How can an antibody grip a site made largely of loops, where cysteines, small residues and exposed backbone lie among tyrosines and arginines? That is the problem posed by this target, a 2Fe-2S ferredoxin-type domain-containing protein from Shewanella.

Target sequence: MLSMFSAKAVSLTINDTLVVEQASVKQTVLASALAADIVFPHYCQVGSCGACRCQLVSGEVKQLTDSAYVLSAKAIAQGMILACQSVPKSAINIKVNLRQRQLADEPQE

Starting antibody Fv: VH: QVQLVQSGAEVKKPGASVKVSCKAFGYTDTISYMHWVRQAPGQGLEWVGWISLEDDATRYAQKFQGRVTMTRDTSISTAYMELSRLRSDDTAVYYCARIEFYAGRPSMSWGQGTMVTVSS VL: DIQMTQSPSSVSASVGDRVTIACQASQYISNLLNWYQQRPGKAPQLLIYAASSLSSGVPSRFSGSGSGTDFTLTINSLQPEDFATYYCQQSYSPFYTFGGGTKLEIK

Co-folded model of the target and the binder:
């Protein structure tokens, strides 16, 4: 019985150190990172703002929208993707600037 | 936190160009955008465009396509908006606004505005 | 382009009043709607993002609601500093657009 007919999960590695062992092939990279409590940069989640940009180091993704609307051609050629619009097709390794340590002063009202 | 200081007021004749600068102070940043928004005297806000401070990708409002160029110089933390072939209806205050995102929360800073007057 | 229509264009109110400002998008924009406050002679300031989330430092008398195409900004118990112009703005499209503004004046 081939398991390719059910929802499969793959390994998502972020910045060589953060591993989501069971990232769904039916969810975006962003959704899997957030479900694993990773503080991942995002805002629009519809591919209009570019906040979720990250570099695909290895593996393959399916892109849900045309990232050229928010990413430069040079960035795309260098492997930049939008995590909110990319679904893993294999185990993937990404690099993302998790600048939250410098920008993560928690606003408290 | 982040402070944006814009270049001074400009008076231009129709057909000329203007280049407004916006210098950022007090931060190191990686995923953010500089927006340019204008406001004609007594009128509402009008989005001109944005530049990604990560990869220099730009998006311009349709009415400005072909007349506006947004650039930046990373070495001096400065973004620029250049508007060419000026007309009298380009008279406005031009604002830069920097937006950053943390865990779905935007953080936004505005420059003080630059008055650009286009008159014969 | 996604057109943003604000109503009313102006409203007169007294300190302590409750004021509601409407914003309608020409198409679906999810909850990707911001509200800005602009006091006379000042740059705009972000008031509300994602339709209902208060920006840092914004008093709780401000609230936003809506999703899809119809959005509302509500100010409970107006204070003297709230007399300003308010703008909605969509970020659903990479081509951002503002509403025409609503001027809130003291009665």
């Amino acid at each position: 019985m081939l398991s390719m007919f059910s929802a499969k999960a793959v390994s998502l590695t972020i910045n060589d150190t953060l591993v989501v062992e069971q990232a769904s092939v039916k969810q975006t990279v962003l959704a899997s990172a957030l479900a694993a409590d990773i503080v991942f940069p995002h805002y629009c989640q519809v591919g209009s703002c570019g906040a979720c940009r990250c570099q695909l180091v290895s593996g393959e993704v399916k892109q849900l929208t045309d990232s050229a609307y928010v990413l430069s051609a040079k960035a795309i050629a260098q492997g930049m993707i939008l995590a909110c619009q990319s679904v893993p097709k294999s185990a993937i390794n990404i690099k993302v600037n998790l600048r939250q340590r410098q920008l993560a002063d928690e606003p408290q009202e | 936190q982040v402070q944006l200081v814009q270049s001074g007021a400009e008076v231009k004749k129709p057909g000329a160009s203007v280049k407004v600068s916006c210098k950022a102070f007090g931060y190191t940043d990686t995923i953010s955008y500089m927006h340019w928004v204008r406001q004609a005297p007594g009128q509402g806000l009008e989005w001109v465009g944005w530049i990604s401070l990560e990869d220099d990708a730009t998006r311009y409002a349709q009415k400005f396509q072909g007349r506006v160029t947004m650039t930046r110089d990373t070495s001096i933390s400065t973004a620029y908006m250049e508007l060419s072939r000026l007309r009298s209806d380009d008279t406005a205050v031009y604002y830069c606004a920097r937006i950053e995102f943390y865990a779905g929360r935007p953080s936004m800073s505005w420059g003080q505005g630059t008055m650009v007057t286009v008159s014969s | 382009d996604i057109q943003m229509t604000q109503s009313p264009s102006s409203v007169s109110a007294s300190v302590g009043d409750r004021v509601t400002i409407a914003c309608q998008a020409s198409q679906y924009i999810s909850n990707l709607l911001n509200w800005y406050q602009q006091r006379p002679g000042k740059a705009p300031q972000l008031l509300i993002y994602a339709a209902s989330s208060l920006s840092s430092g914004v008093p709780s008398r401000f609230s936003g609601s809506g999703s899809g195409t119809d959005f509302t900004l509500t100010i409970n118990s107006l204070q003297p500093e709230d007399f300003a112009t308010y703008y909605c703005q969509q970020s659903y499209s990479p081509f951002y657009t503002f509403g025409g503004g609503t001027k809130l004046e003291i009665k």

Binder residues are marked HC (heavy chain) or LC (light chain), and unmarked residues belong to the target. Numbering is sequential along each chain. All structures and binding outcomes here are computed predictions; nothing has been measured. Each trial is compared with the baseline, the best design so far.

## Trial 1

What follows from D to L at position 29 and S to R at position 52, both in HC?

Prediction: The variant ranks lower. In the baseline, HC D29 in CDR-H1 grazes R99 and L103, and HC S52 in CDR-H2 lies beside R53. The variant cannot be placed reliably, but removing an acid and adding a base near target arginines may be electrostatically unfavorable.

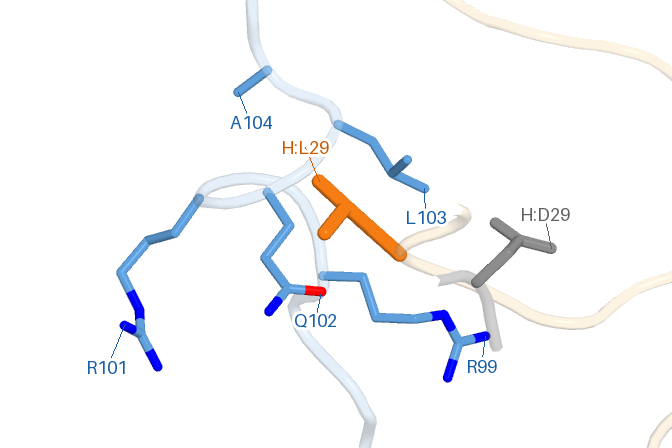
HC D to L at position 29, overlaid on the earlier pose near R99 and L103, with the old side chain gray, the new one orange and target residues blue. The close-ups each come from a single predicted structure, whose polar contacts are dashed; the text follows the consensus of the predictions, so the two can differ.

## Trial 2

How does HC take A to S at position 57 with E to P at position 100?

Prediction: Predicted affinity is lower. HC A57 rests against L71 and S72, while HC E100 has no lasting target contact. With no dependable model of the new complex, the cause is uncertain; proline may distort CDR-H3, or serine may suit the spot beside L71 less well.

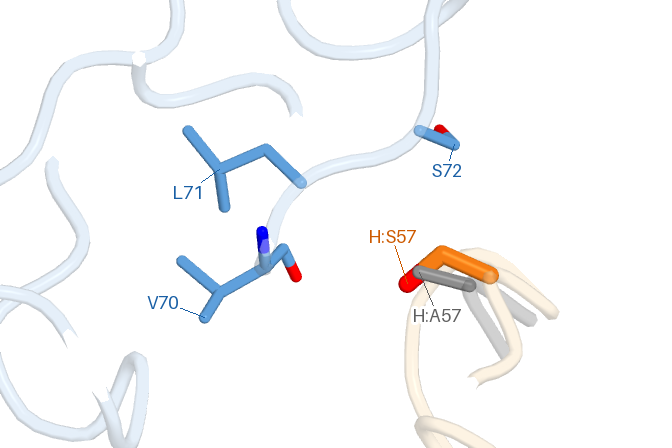
HC A to S at position 57, overlaid on the earlier pose beside V70, L71 and S72.

## Trial 3

What about D to E at position 29 and D to I at position 55 in HC?

Prediction: This pair ranks lower. HC D29 is peripheral, but HC D55 forms a salt bridge with R53, hydrogen-bonds to the S72 backbone and touches A75. Isoleucine can make neither polar interaction, a plausible cost, although the variant's placement is uncertain.

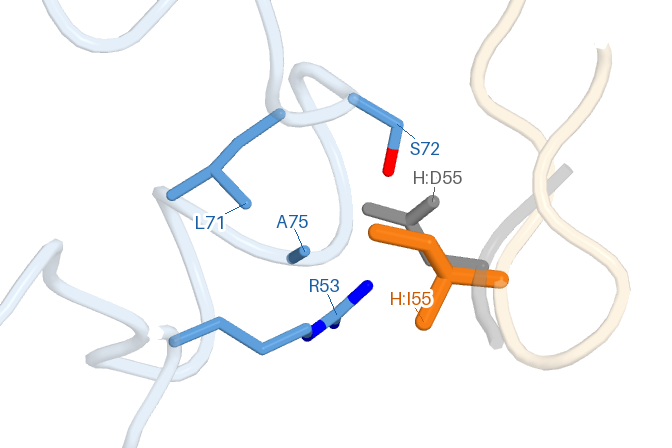
HC D to I at position 55, overlaid on the earlier pose near R53, S72 and A75.

## Trial 4

What happens with HC T to S at position 28 and LC S to K at position 30?

Prediction: The design ranks higher. HC position 28 makes no stable contact before or after. In CDR-L1, LC K30 just reaches C44, Q45 and V46, where serine had no steady partner, and the binder shifts on the target. Such faint contacts do not clearly explain the gain. Both mutations enter the baseline.

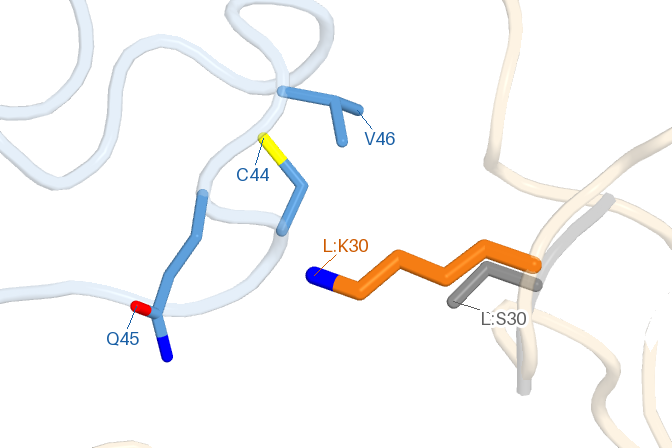
LC S to K at position 30, with C44, Q45 and V46.

## Trial 5

How does LC respond to S to A at position 56 and S to D at position 93?

Prediction: Predicted affinity is far lower. LC S56 only brushes D105 and E106, and LC S93 brushes S48. No reliable complex emerges, and these marginal contacts leave the size of the drop unexplained.

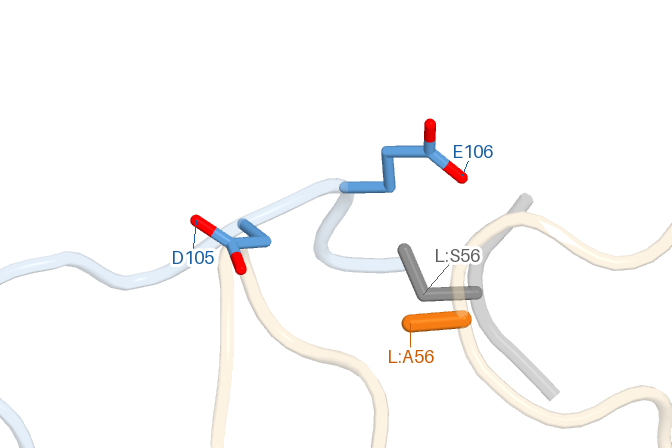
LC S to A at position 56, overlaid on the earlier pose near D105 and E106.

## Trial 6

What comes of two HC valines, A to V at position 57 and F to V at position 101?

Prediction: The variant ranks far lower. HC A57 fits against L71 and S72, and the ring of HC F101 lies on Y43 and A51. Valine could be too bulky at the first site or too short at the second; there is no trustworthy pose to distinguish these.

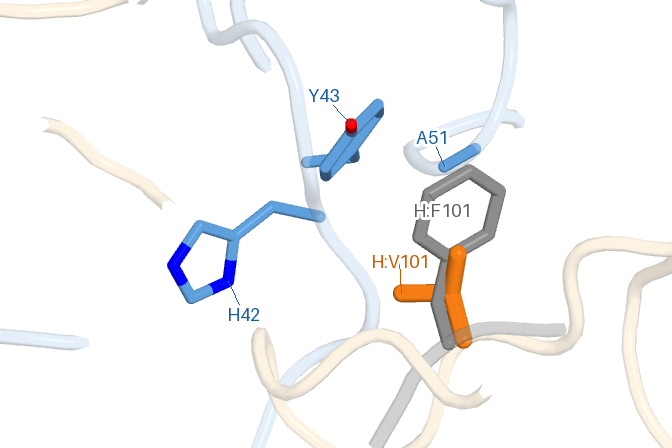
HC F to V at position 101, with H42, Y43 and A51.

## Trial 7

What if HC takes Y to G at position 102 and LC takes S to G at position 91?

Prediction: Expected affinity is much lower. HC Y102 leans on Q100, whereas LC S91 bonds to S48 through its own backbone, which glycine retains. The variant has no settled placement. Losing the tyrosine ring or loosening the loops may be responsible.

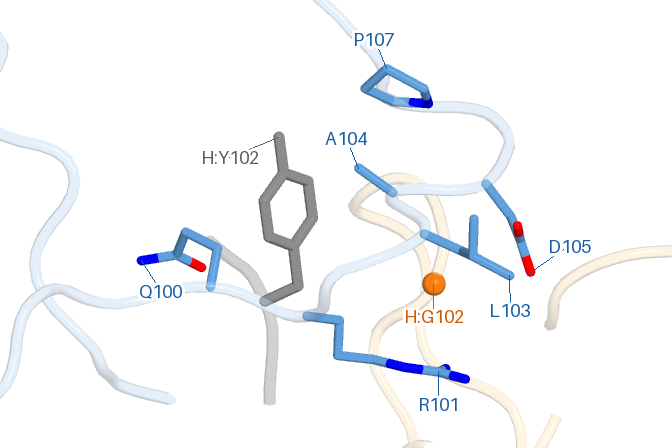
HC Y to G at position 102, overlaid on the earlier pose near Q100, R101 and A104.

## Trial 8

How do Y to M at position 49 and P to N at position 94 fare in LC?

Prediction: Together they rank far lower. The framework residue LC Y49 skims Y43, and LC P94 in CDR-L3 sits against S48 and Y69. The new complex is too uncertain to read, but either ring may supply a fit that its flexible replacement lacks.

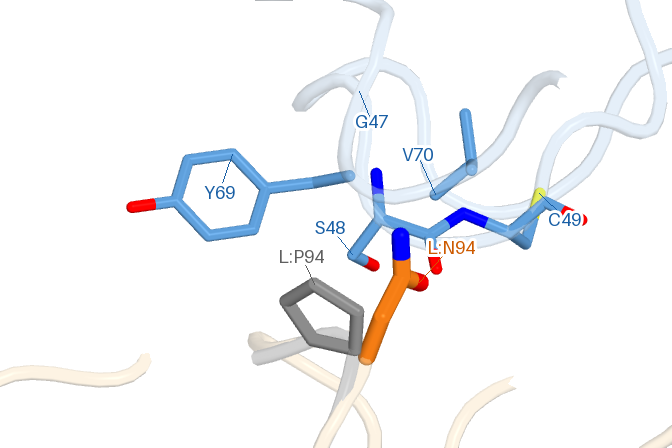
LC P to N at position 94, overlaid on the earlier pose near S48, Y69 and V70.

## Trial 9

What is the effect of R to H at position 59 and G to K at position 104 in HC?

Prediction: The design ranks lower. HC R59 hydrogen-bonds to the backbones of A68 and Y69; the shorter histidine keeps only the bond and packing with Y69. HC G104 pairs backbone to backbone with H42, which lysine hardly touches. As the pose shifts, HC A103 picks up a bond to H42, while HC T30 leaves Q100 and R101. Either mutation could be the cause.

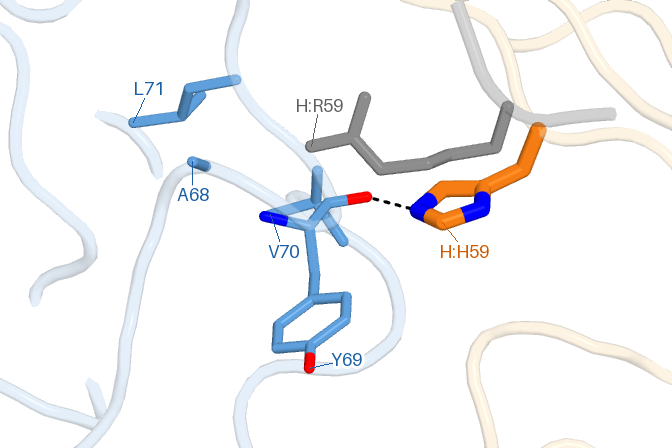
HC R to H at position 59, with A68 and Y69.

## Trial 10

Where do HC Y to Q at position 33 and LC S to A at position 91 lead?

Prediction: Predicted affinity is higher. HC Y33 covers C49 and G50 and bonds to their backbones; glutamine keeps just the C49 bond. LC A91 preserves the backbone bond to S48. The binder moves, parting HC T30 from Q100 and both LC P94 and LC F95 from Y69. These losses do not account for the gain, though slimmer side chains might ease the fit. Both mutations are carried forward.

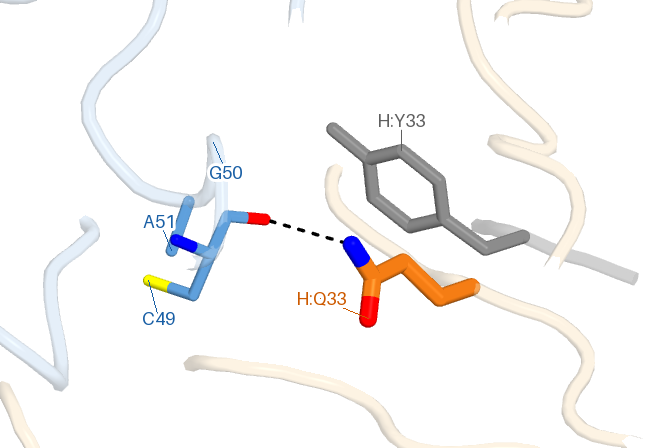
HC Y to Q at position 33, with C49, G50 and A51.

## Trial 11

What do S to K at position 52 and F to I at position 101 do in HC?

Prediction: The variant ranks far lower. HC S52 hydrogen-bonds to R53, while lysine bonds to the C49 backbone instead. HC F101 spans Y43, C49 and A51, but isoleucine reaches only Y43. LC P94 regains Y69, yet reduced packing in CDR-H3 or a positive charge near R53 probably outweighs that.

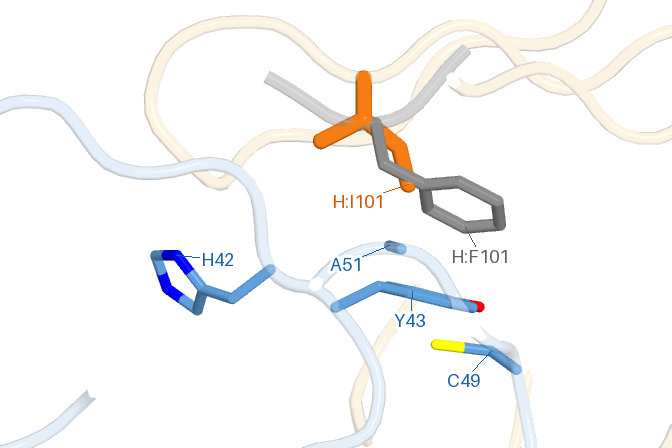
HC F to I at position 101, with Y43, C49 and A51.

## Trial 12

What does P to M at position 106 of HC do alone?

Prediction: Predicted affinity is far higher. Both side chains meet Y43 from CDR-H3, but long, flexible methionine may mold better to its ring, and removing proline may relax the loop. Elsewhere, LC K30 gains a bond to the C44 backbone, LC P94 meets V70 and LC F95 meets Y69. HC I31 loses P41, and LC N34 loses its bond to Y43. The mutation joins the baseline.

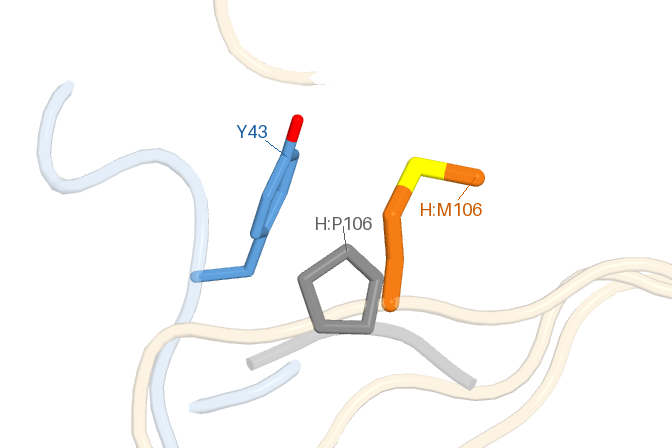
HC P to M at position 106, with Y43.

## Trial 13

What about the neighboring HC mutation, R to T at position 105?

Prediction: The ranking is essentially unchanged. Either residue only skirts H42 and Y43, so the charge seems dispensable. HC Y102 gains a backbone bond with H42 without evident benefit, and the baseline keeps arginine.

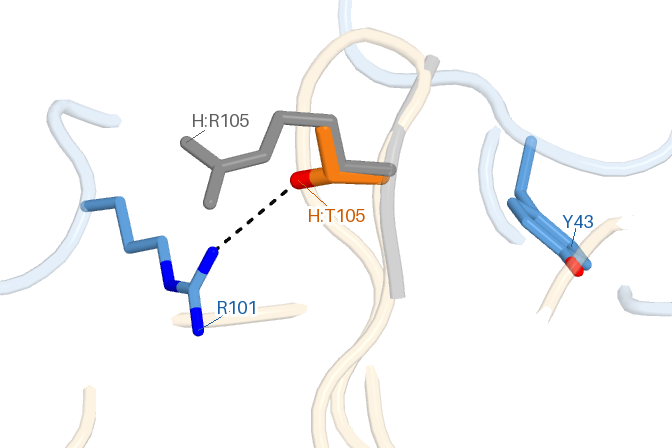
HC R to T at position 105, with Y43 and R101.

## Trial 14

How does HC fare with Y to H at position 27 and W to N at position 50?

Prediction: It ranks far lower. HC H27 turns a glancing contact into a hydrogen bond with Q102, HC S28 gains L103, and HC T30 loses R101. HC W50 presses on V70, whereas asparagine has no steady partner. Losing that hydrophobic contact is a likely cost.

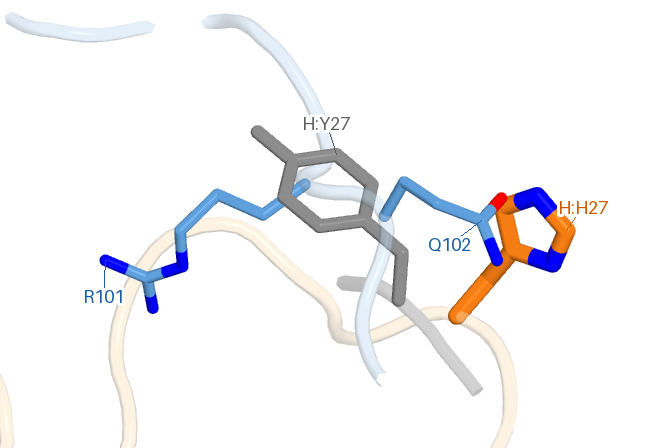
HC Y to H at position 27 near R101 and Q102, with the old binder overlaid on the new pose.

## Trial 15

What follows from A to G at position 91 of LC?

Prediction: Modelled affinity stays about level. The backbone bond to S48 survives, as it needs no side chain, although HC T30 loses R101. This hints that removing HC Y102 drives the drop in trial 7, albeit on a different baseline. Alanine stays.

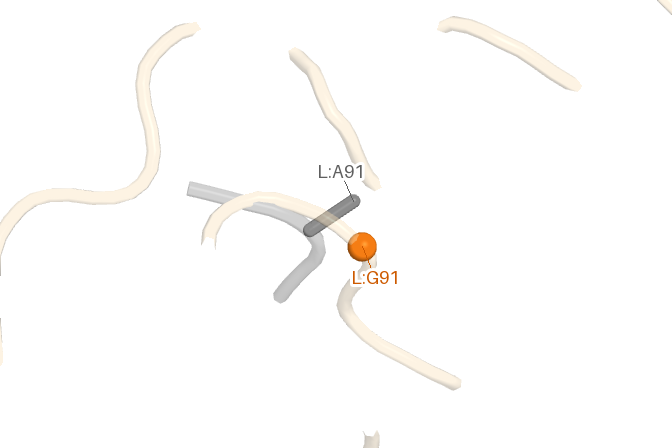
LC A to G at position 91, with no target residue near enough to draw.

## Trial 16

What happens when HC W to I at position 50 accompanies LC A to V at position 50?

Prediction: Predicted affinity is much lower. Isoleucine, though hydrophobic, loses V70 just as asparagine does, suggesting that tryptophan's reach matters. In CDR-L2, LC V50 trades a backbone bond to Y43 for packing. HC R59 switches from the A68 and Y69 backbones to that of S48, and LC L32 leaves Y43, while HC I31 regains P41 and LC N34 bonds to Y43 again. Either mutation may drive this rearrangement.

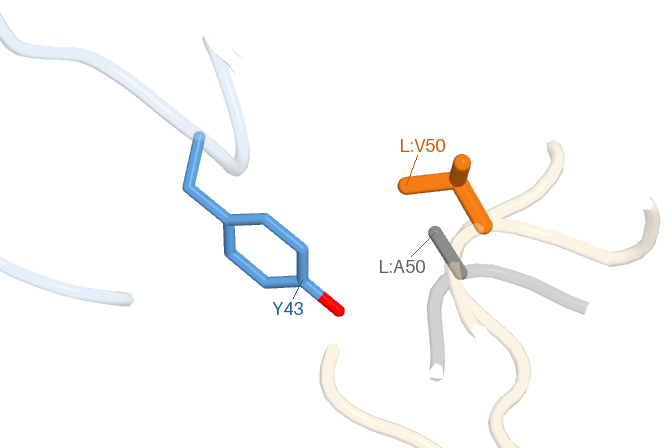
LC A to V at position 50, with Y43.

## Trial 17

How does HC take G to T at position 104 with R to Q at position 105?

Prediction: The pair ranks lower. HC T104 rests against H42 but lacks glycine's backbone bond to it. HC Q105 grazes only Y43, and LC P94 loses V70. Since HC position 105 tolerates threonine, losing glycine's backbone freedom is the likelier cause.

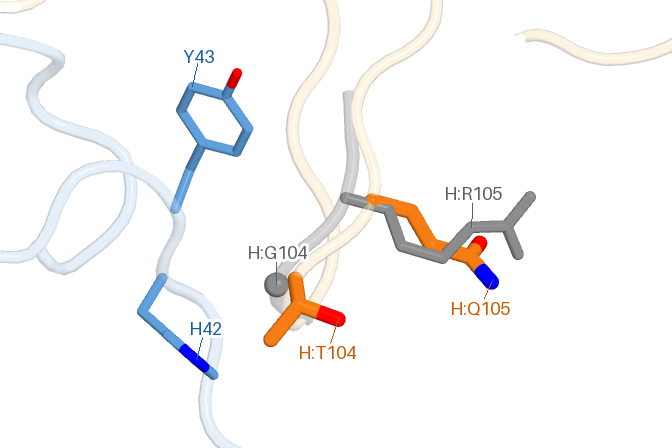
HC G to T at position 104 and R to Q at position 105, with H42 and Y43.

## Trial 18

What if HC R to T at position 105 is paired with LC P to V at position 94?

Prediction: The design ranks about the same. HC T105 remains marginal, and HC Y102 again bonds to H42. LC V94 keeps S48 and exchanges V70 for Y69, which LC F95 releases. One compact nonpolar residue apparently substitutes for another. Neither mutation is kept.

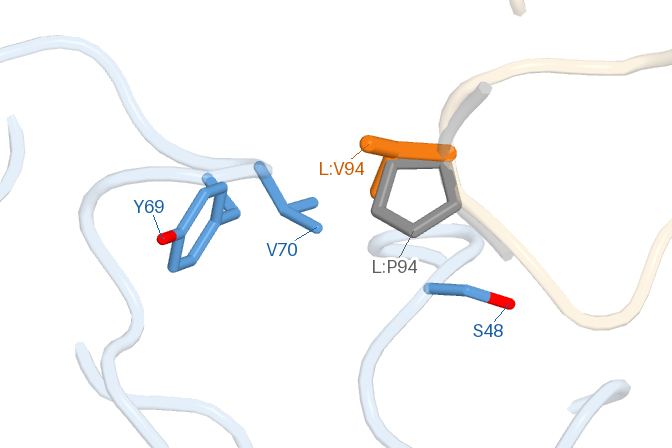
LC P to V at position 94, with S48, Y69 and V70.

## The best design

The design from trial 12 is best overall, with predicted affinity far higher than the start and a confidently modelled interface. HC carries T to S at position 28, Y to Q at position 33 and P to M at position 106. LC carries S to K at position 30 and S to A at position 91.

Final sequence: VH: QVQLVQSGAEVKKPGASVKVSCKAFGYSDTISQMHWVRQAPGQGLEWVGWISLEDDATRYAQKFQGRVTMTRDTSISTAYMELSRLRSDDTAVYYCARIEFYAGRMSMSWGQGTMVTVSS VL: DIQMTQSPSSVSASVGDRVTIACQASQYIKNLLNWYQQRPGKAPQLLIYAASSLSSGVPSRFSGSGSGTDFTLTINSLQPEDFATYYCQQAYSPFYTFGGGTKLEIK

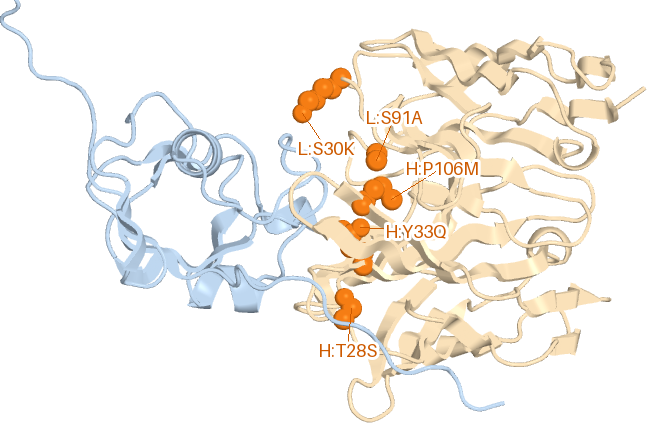
The final complex, with the target pale blue, the binder pale orange and the mutated side chains as orange spheres.

## What does this target want?

The predictions favor hydrophobic side chains around Y43: HC F101, LC L32, LC Y49 and especially methionine at HC position 106, the only gain traced to a single mutation. They also favor a large aromatic at HC position 50 against V70.

Target backbone is met by hydrogen-bond donors: HC Q33 at C49, HC R59 at A68 and Y69, and LC K30 at C44. Target arginines pair with acidic and hydroxyl groups: HC D55 and HC S52 at R53, HC D29 at R99, and HC E100 and HC Y102 at R101. Small residues suit the binder's own backbone bonds, with glycine at HC position 104 and alanine or glycine at LC position 91. HC position 105 accepts threonine, and LC position 94 valine.

Although the evidence comes from paired mutations, the predictions disfavor shrinking the aromatics at HC positions 50, 101 and 102, placing a positive charge at HC position 52, removing the acid at HC position 55, or adding a side chain at HC position 104.